# Tuning a minibinder against a glycoside hydrolase

The target is a glycoside hydrolase from Methylobacteriaceae.

Target sequence: MIERAGFLAGLRRRPYDPVTFNCWHAASLIERELFGRALPLVEIEGMGFRDRVEAFRSHPERRTWREISAPIDGAFVLMGRARGREHHCGVWLAEGGGRIWHGDTPHGVIDDFPLELAQSRRWRLSYHFPV

Starting binder: SSEAERREMARQLRKALRYYERMQRRNRRARRRGSSSSSSSSSSRGGDGDDEEEEERMRQVLLDQLRTFIAALEADPGNEELPAAYRRLRRLLA

Modelled complex:
């Protein structure tokens, strides 16, 4: 319990890197460390974001993740200007009134309200949760 | 006084939530009765269905945000991070 706050504080200090610690890596780390589960293909360095989304949505060996209509603590979030054009991801965490934690250039890991991302960046958000 | 502040935050958010829930119900009822050309097909603007869909999506994000924050206030009224988070949320609602 107290470890979540310490974990997140440490996560904020990790520098962003487009190859080794981008939004997918940050989300994967959160899911693994706080929820004990894996996002697909995190260990393959240099894999592009689109390839990871494809693996997440269609690969037969992945955990079953279903799209949900409202966020739940630990929900994986895909984001972009349109469905099918996602270019960013994060994890929704309930504390602080429900915010998405995401690794974002150039600052590293930050947290935003879903409303913030929807209004300011005009992003569509989809929430995914394992069965 | 701090407890009173948190009760006031919850009251304000519940008031907003009721307002947006009523608006959502009216919009959905109107959509069921009509063909949903309420955004005006006589407009010179294209993409009417996309605009209505986007507005409904934004409203749903807002409703979810309000519900989540209210639940957080109720679950942990002594959480000292919530007043600052509330003010951040209020700026988005303005």
């Amino acid at each position: 319990m107290i470890e979540r706050a310490g974990f997140l504080a440490g996560l904020r200090r990790r520098p962003y890197d487009p190859v080794t610690f981008n939004c997918w890596h940050a989300a994967s780390l959160i899911e693994r460390e706080l929820f004990g589960r894996a996002l697909p293909l995190v260990e393959i360095e240099g894999m592009g974001f689109r390839d990871r989304v494809e693996a997440f949505r269609s690969h037969p060996e992945r955990r079953t993740w279903r799209e949900i209509s409202a966020p739940i603590d630990g929900a994986f979030v895909l984001m972009g200007r349109a469905r099918g054009r996602e270019h960013h991801c994060g994890v929704w965490l309930a504390e602080g009134g429900g915010r998405i934690w995401h690794g974002d250039t150039p600052h590293g890991v930050i947290d935003d309200f879903p409303l913030e991302l929807a209004q300011s960046r005009r992003w569509r958000l989809s929430y995914h949760f394992p069965v | 006084s701090s407890e009173a502040e948190r009760r006031e935050m919850a009251r304000q958010l519940r008031k907003a939530l009721r307002y947006y829930e009523r608006m959502q119900r009216r919009n959905r009822r109107a959509r069921r009765r009509g063909s949903s050309s309420s955004s005006s097909s006589s407009s010179s603007r294209g993409g009417d269905g996309d605009d209505e869909e986007e507005e409904e999506r934004m409203r749903q994000v807002l409703l979810d945000q309000l519900r989540t924050f209210i639940a957080a206030l109720e679950a942990d009224p002594g959480n000292e991070e919530l007043p600052a988070a509330y003010r951040r949320l209020r700026r988005l609602l303005a």

All structures and binding outcomes here are computer predictions rather than measurements.

## Step 1: Q65M

The binder bearing Q65M is predicted to engage the target far less tightly than the incumbent, our best design so far and for now the starting sequence. Q65, on the binder's second helix, hydrogen bonds to the backbone of target G97 and G98 and rests against target F113. Methionine has a similar reach but no amide to make those bonds, which may be why the model cannot settle on a placement for this variant.

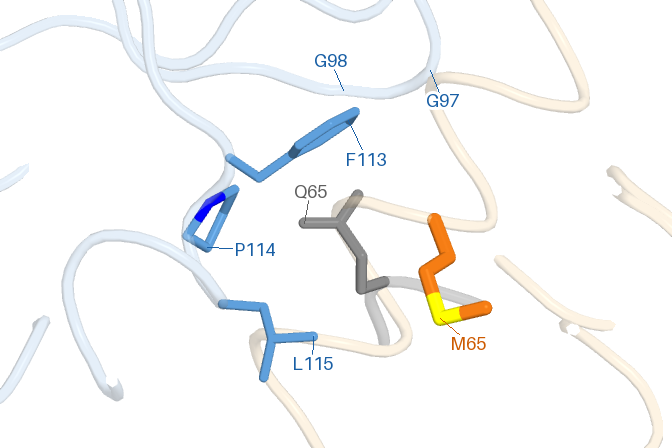
Q65M laid onto the incumbent's pose, with the old side chain in gray, the new one in orange, and target G97, G98 and F113 to L115 in blue. These views use one predicted model apiece and draw its polar contacts as dashes; the text goes by what most predictions agree on, which may be fewer bonds.

## Step 2: R88L/L89K

With R88L/L89K, predicted affinity falls far below the incumbent's. On the binder's third helix, R88 forms salt bridges with target D111, D112 and E116, and both R88 and L89 lean on target F113. Neither replacement keeps a stable contact, and the binder docks differently. Removing a charge from an acidic patch could hurt, as could adding one beside an aromatic ring, but the pair cannot tell us which matters more.

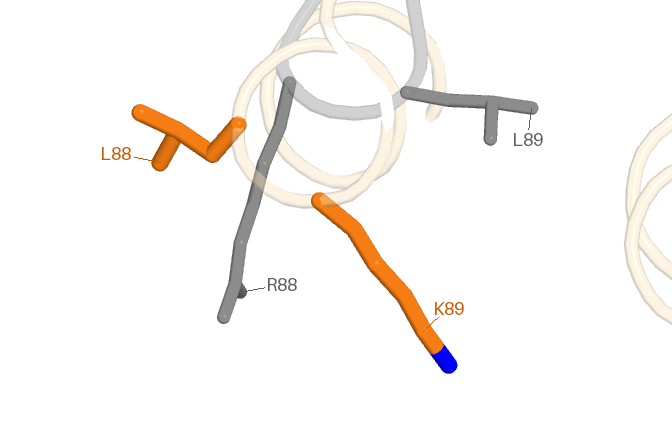
R88L/L89K with the old binder laid onto the new pose, and no target residue close enough to draw.

## Step 3: V61I

In our computational screen, V61I leaves binding about unchanged. The binder's V61, on helix 2, nestles against target P114 and L115, and isoleucine meets the same residues. This hydrophobic spot seems to accept an extra carbon without rewarding it, so the incumbent keeps its valine.

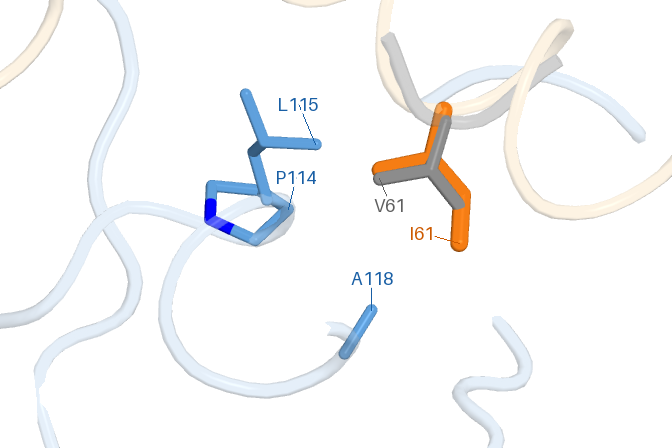
V61I beside target P114, L115 and A118.

## Step 4: R88K

R88K registers as a predicted affinity gain. Lysine keeps the contact with target F113 and the salt bridge to E116, while giving up arginine's bonds to D111 and D112. Elsewhere, the binder's D64 now touches target P71, and its T68 hydrogen bonds to the backbone of target G97.

Arginine also sat near the like charge of target R99, so a smaller charged group may fit this mixed neighborhood better and let helix 2 settle in. The R88K design becomes the incumbent.

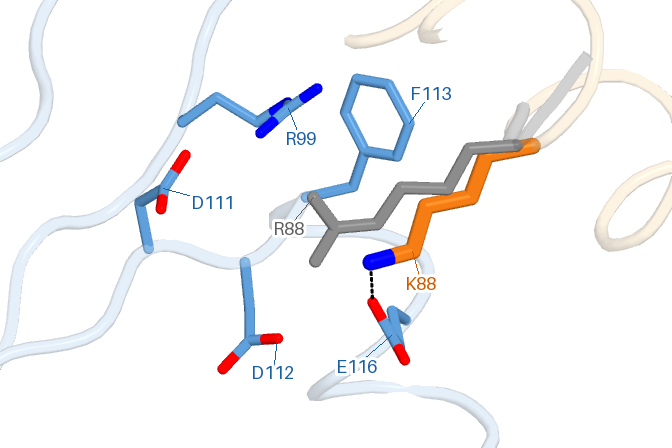
R88K among target R99, D111, D112, F113 and E116.

## Step 5: R57E/L93K

Engineered into the incumbent, R57E/L93K sharply loosens binding in the model. On helix 2, glutamate turns R57's like-charge encounter with target R124 into a salt bridge. Near the binder's C-terminus, lysine gives up L93's faint contact with target L115. The binder's Q65 also loses its hold on L115, and T68 its bond to target G97. An attractive new charge pair evidently cannot offset the other changes, though neither mutation can be blamed alone.

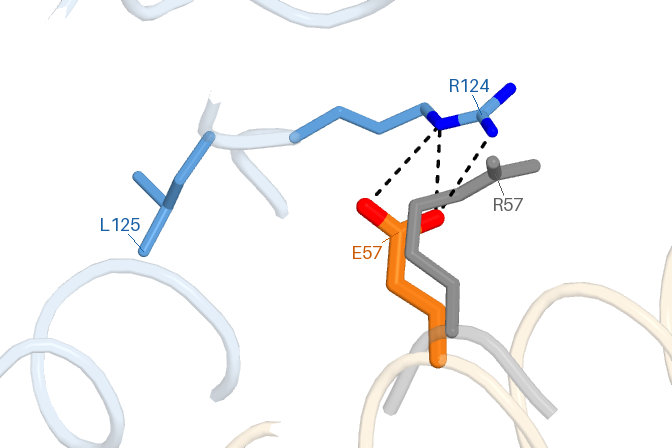
The R57E mutation next to target R124 and L125.

## Step 6: Q65M

Carrying Q65M on top of R88K, the binder is expected to hold the target much less tightly than the incumbent does. In this background, Q65 hydrogen bonds to the backbone of target G97 and L115 and lies against F113 and L115. Methionine again leaves the model without a reliable docking, suggesting that the amide matters even when its partners shift.

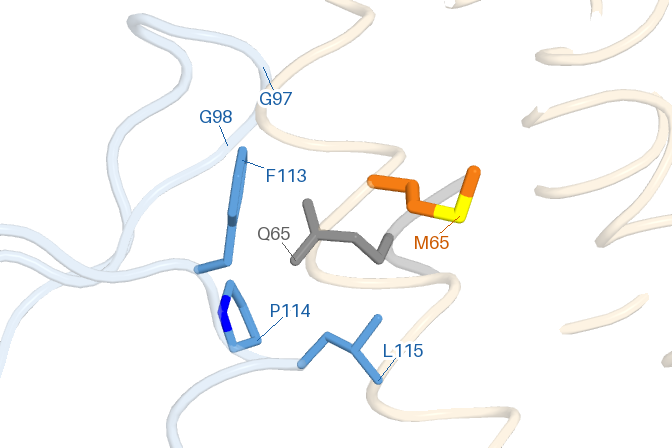
Q65M laid onto the incumbent's pose, near target G97, G98 and F113 to L115.

## Step 7: R90L

For R90L, computed affinity is lower than the incumbent's. Neither arginine nor leucine at this helix 3 position makes lasting contact with the target. The binder's E81 gains a salt bridge to target R99, while the D64 and T68 contacts from step 4 disappear. Any effect is presumably indirect, and the contacts don't reveal its cause.

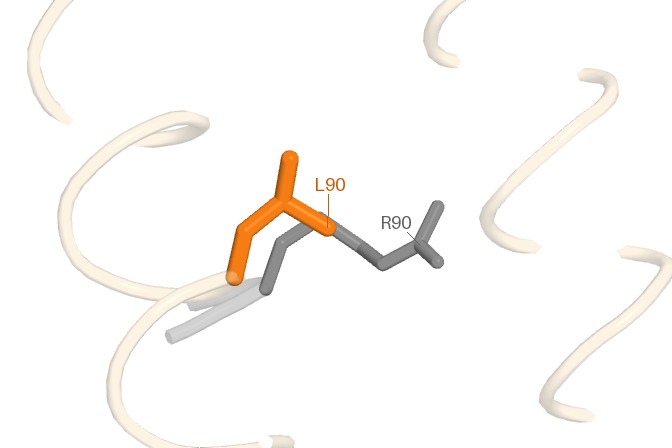
R90L, with no target residue close enough to draw.

## Step 8: L62W/L92F

The screen predicts that L62W/L92F greatly weakens binding. These binder leucines, on helices 2 and 3, both meet target L115. Tryptophan keeps that contact. Phenylalanine still reaches target L115 and E116, but loses L92's contact with F113 and its backbone hydrogen bond to Q119.

The binder's Q65 lets go of L115, and T68 loses its bond to target G97. One or both rings may be too bulky for the helices to sit closely.

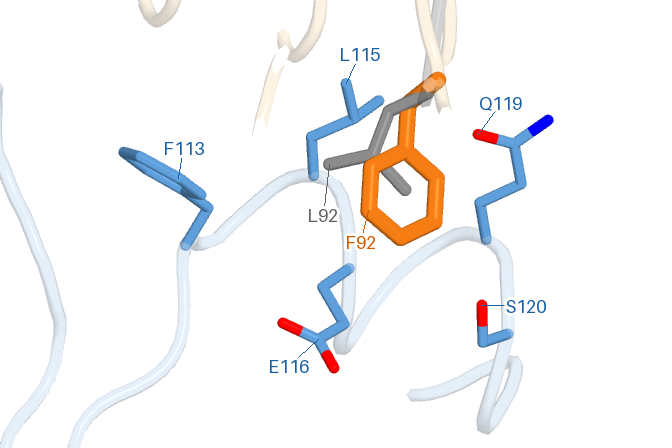
The L92F mutation beside target F113, L115, E116, Q119 and S120.

## Step 9: D64F

D64F comes back as a predicted loss of affinity. The binder's D64, on helix 2, lies against a target loop at A70 and P71, and phenylalanine extends that contact to W92. Binder E53 also picks up a salt bridge with target R124. However, T68 loses its hydrogen bond to target G97, so the added surface may come at the cost of a well-seated helix.

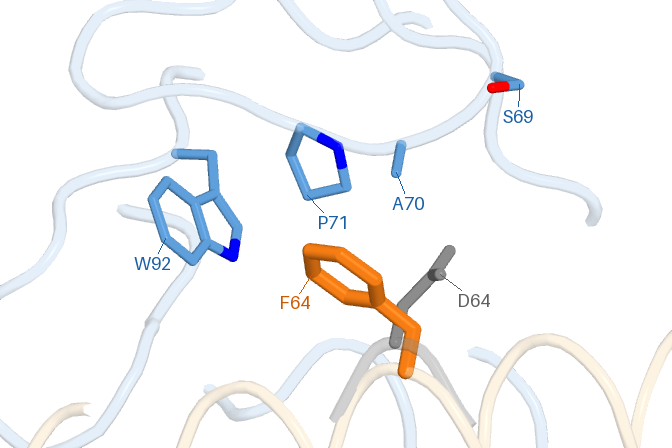
D64F with target S69, A70, P71 and W92.

## Step 10: Q65H

Introducing Q65H loosens predicted binding by a wide margin. Histidine still touches target F113, but makes none of glutamine's hydrogen bonds to the backbone of G97 and L115. The binder's L89 slips off F113 as well. Polarity alone seems insufficient here: a rigid ring probably cannot place its donors where glutamine's flexible arm can.

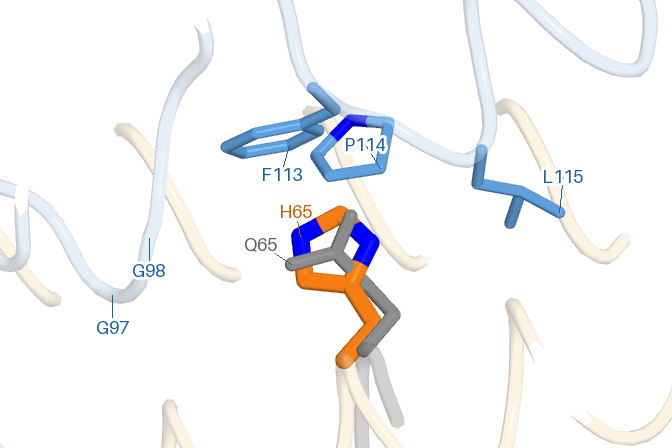
Q65H near target G97, G98 and F113 to L115.

## Step 11: F69Q/L92W

The F69Q/L92W binder is modelled as gripping the target far more weakly than the incumbent. Binder F69, on helix 2, covers target G97 and F113, while L92 fits against F113, L115 and E116. The variant has no trustworthy placement, so its contacts cannot be read. Losing the ring at 69 and crowding position 92 are both plausible causes.

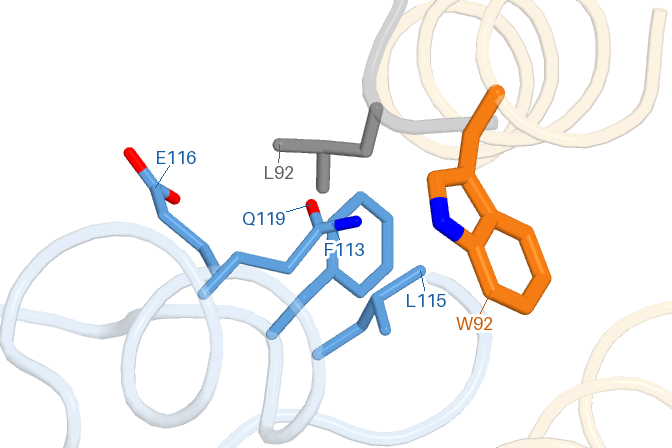
The L92W mutation laid onto the incumbent's pose, with target F113, L115, E116 and Q119.

## Step 12: A72L

A72L leaves predicted affinity greatly diminished. The binder's A72, on helix 2, only grazes target G97, whereas leucine presses against A94 and G97. Meanwhile, binder D64 loses target P71, T68 its bond to G97, and L82 its contact with G96. Leucine probably acts as a wedge, holding the binder off a glycine-rich loop that alanine lets it approach.

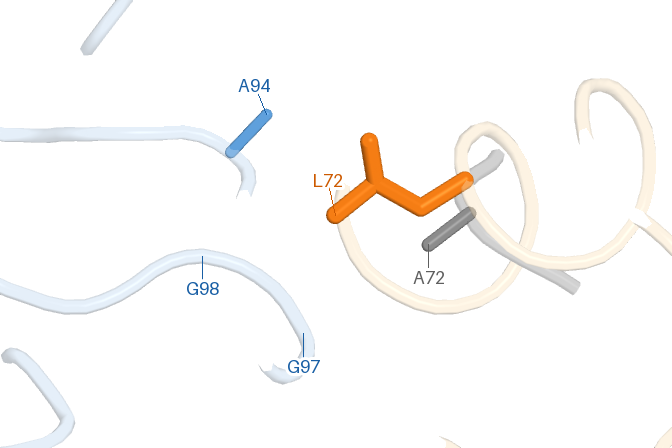
A72L against target A94, G97 and G98.

## Step 13: E54V/M58V

In the screen, E54V/M58V is predicted to strengthen binding. Both positions lie on binder helix 2. E54 paired with target R124 in the starting design but has no consistent partner in the incumbent, and valine just brushes R122. V58 retains methionine's contacts with target A118 and Q119.

Binder R57 no longer has its like-charge encounter with target R124, although D64 loses P71 and Q65 its side-chain packing with L115. Eased repulsion or a more compact fit could explain the gain, but neither valine is tested alone. Both join R88K in the new incumbent.

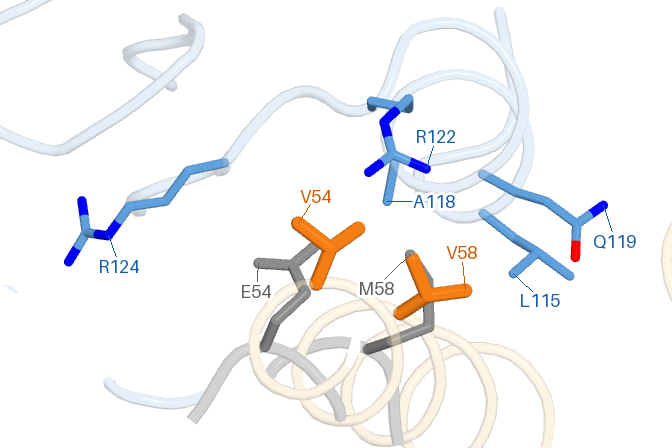
E54V/M58V with target L115, A118, Q119, R122 and R124.

## Step 14: R45D

R45D looks neutral for predicted affinity. The position sits in a binder loop, and neither side chain engages the target in a lasting way. That is probably why even a charge reversal makes little difference. The incumbent stays.

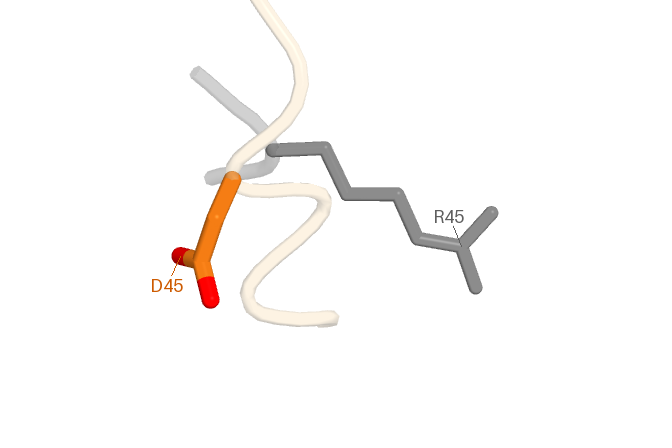
R45D with the old binder laid onto the new pose, and no target residue close enough to draw.

## Step 15: D64F

Added to the current incumbent, D64F roughly preserves modelled binding. The binder's D64 now only skims target S69 and A70, and phenylalanine settles against A70 and P71. Unlike in step 9, no contact is lost elsewhere, which may explain the milder result. The ring brings no benefit in either background and is not kept.

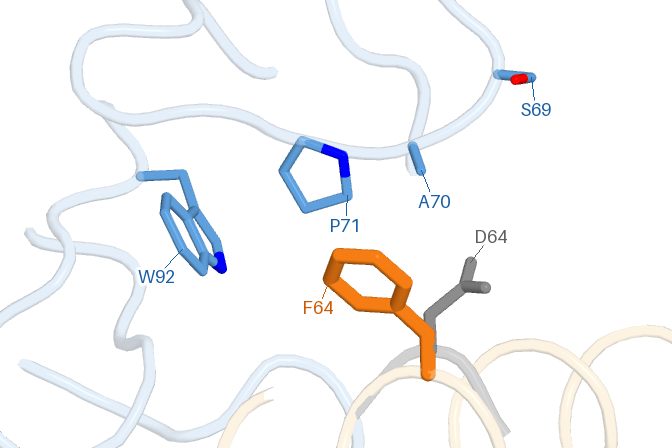
D64F alongside target S69, A70, P71 and W92.

## Step 16: L82Y/L89Y

With L82Y/L89Y, the binder is predicted to engage the target much less tightly than the incumbent does. Both tyrosines on helix 3 reach further than the leucines did: Y82 adds target G97 to G96, and Y89 adds L115 to F113. But the binder's Q65 loses its hydrogen bond to the backbone of target G98. As in step 8, added bulk appears to disturb the fit around Q65, though either ring could be responsible.

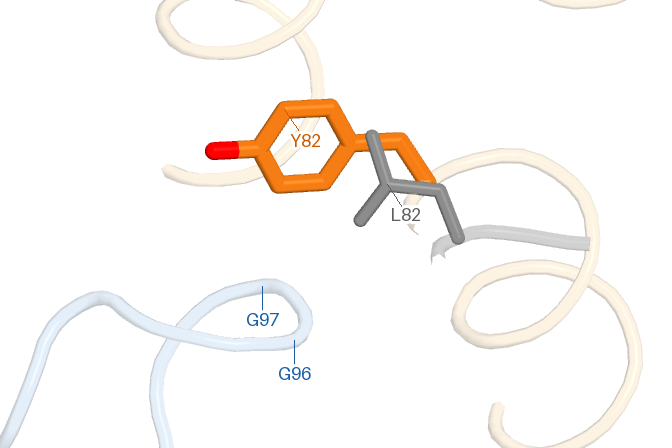
The L82Y mutation beside target G96 and G97.

## Step 17: Q65M

For Q65M in this background, computed affinity drops far below the incumbent's. This time the complex can be read. Methionine keeps the contact with target F113 but lacks glutamine's hydrogen bonds to G97 and G98, and binder L92 loses its backbone bond to target Q119. This supports the inference that the amide, more than the packing, makes Q65 valuable.

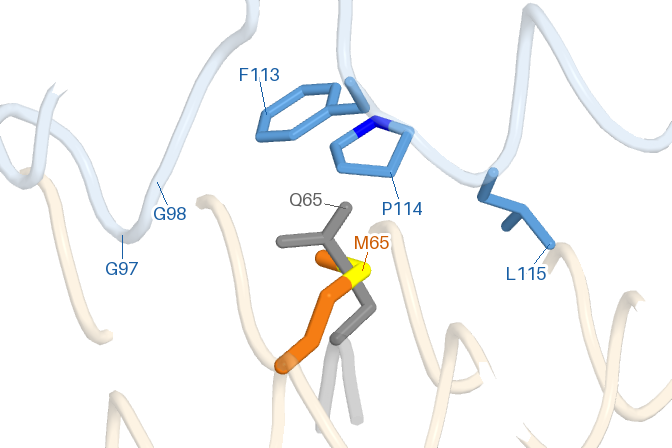
Q65M with target G97, G98 and F113 to L115.

## Step 18: R57Q

Our screen predicts essentially unchanged binding for R57Q. The binder's R57 lies along target R124 and hydrogen bonds to the backbone of R122. Glutamine keeps the R124 contact and bonds to the backbone of L125 instead. Binder E55 gains a salt bridge with target R122, and D64 regains P71. The trade appears even, suggesting that a positive charge is dispensable here, and the incumbent stands.

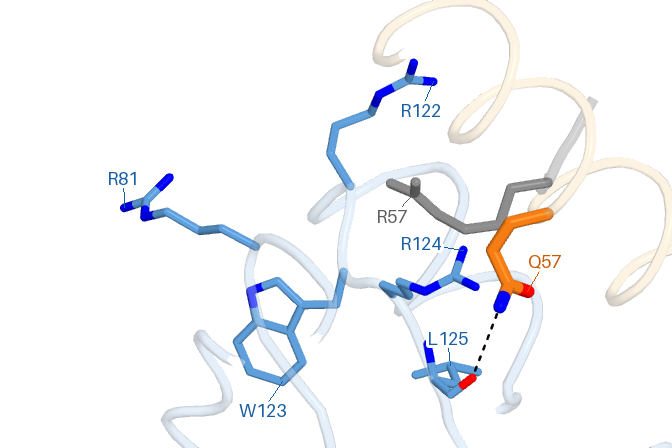
R57Q near target R81 and R122 to L125.

## Step 19: D64Q/L89H

D64Q/L89H is flagged as a predicted affinity loss. Binder Q64 gains a hydrogen bond to the backbone of target S69, and H89 touches L115 as well as F113. In exchange, the binder loses Q65's bond to target G98, L82's contact with G96 and K88's salt bridge to E116. The new contacts seem to displace more useful ones, though the two mutations cannot be separated.

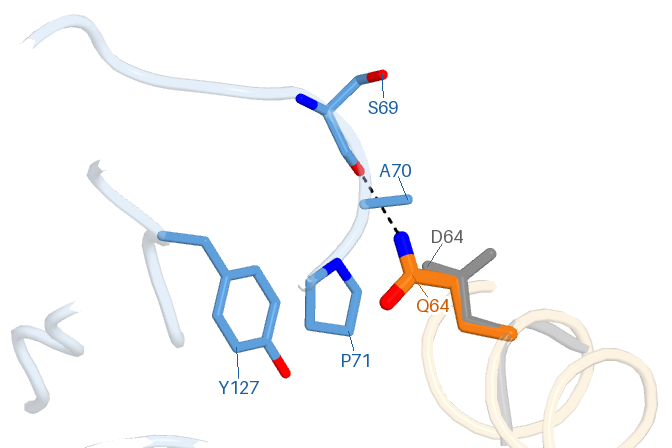
The D64Q mutation with target S69, A70, P71 and Y127.

## The resulting design

The best design overall is E54V/M58V/R88K. It is predicted to bind better than the starting sequence, with a confidently modelled interface.

Final binder: SSEAERREMARQLRKALRYYERMQRRNRRARRRGSSSSSSSSSSRGGDGDDEEVEERVRQVLLDQLRTFIAALEADPGNEELPAAYRKLRRLLA

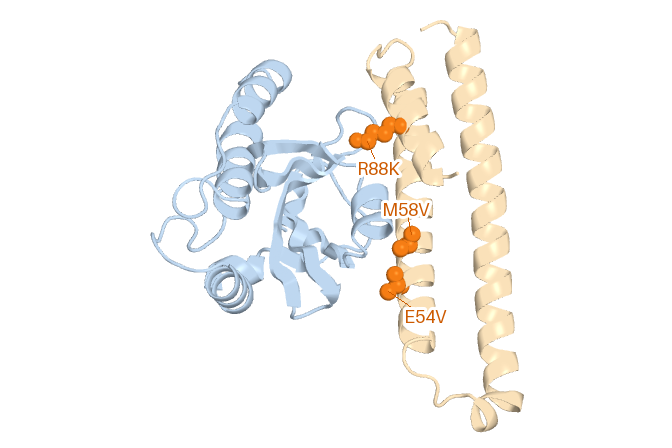
The whole final complex, with the target in pale blue, the binder in pale orange and the side chains that differ from the start as orange spheres.

## What this target wants

The predictions favor a binder whose second and third helices sit closely against target F113, L115 and the G96 to G98 loop. The clearest requirement is glutamine at binder position 65, hydrogen bonding to the target backbone. Methionine and histidine both bring large predicted losses there.

Around it, the favored binder surface is hydrophobic and mostly modest in size. V58 meets target A118 and Q119, valine or isoleucine at 61 meets P114 and L115, and L62 also meets L115. F69, L89 and L92 gather around target F113, while T68 rests on W92 and L82 on G96. Position 72 is best left small. At 88, lysine paired with target E116 is preferred to arginine, and the valines at 54 and 58 are supported as a pair. Binder position 57 accepts arginine or glutamine, and loop position 45 tolerates a charge reversal.

The predictions argue against replacing the interface leucines with rings or adding lysine at 89 or 93, although all those mutations come in pairs. They also favor keeping R90, despite its lack of direct contact. Above all, they discourage gaining a new contact at the expense of the hydrogen bonds to the target's glycine loop.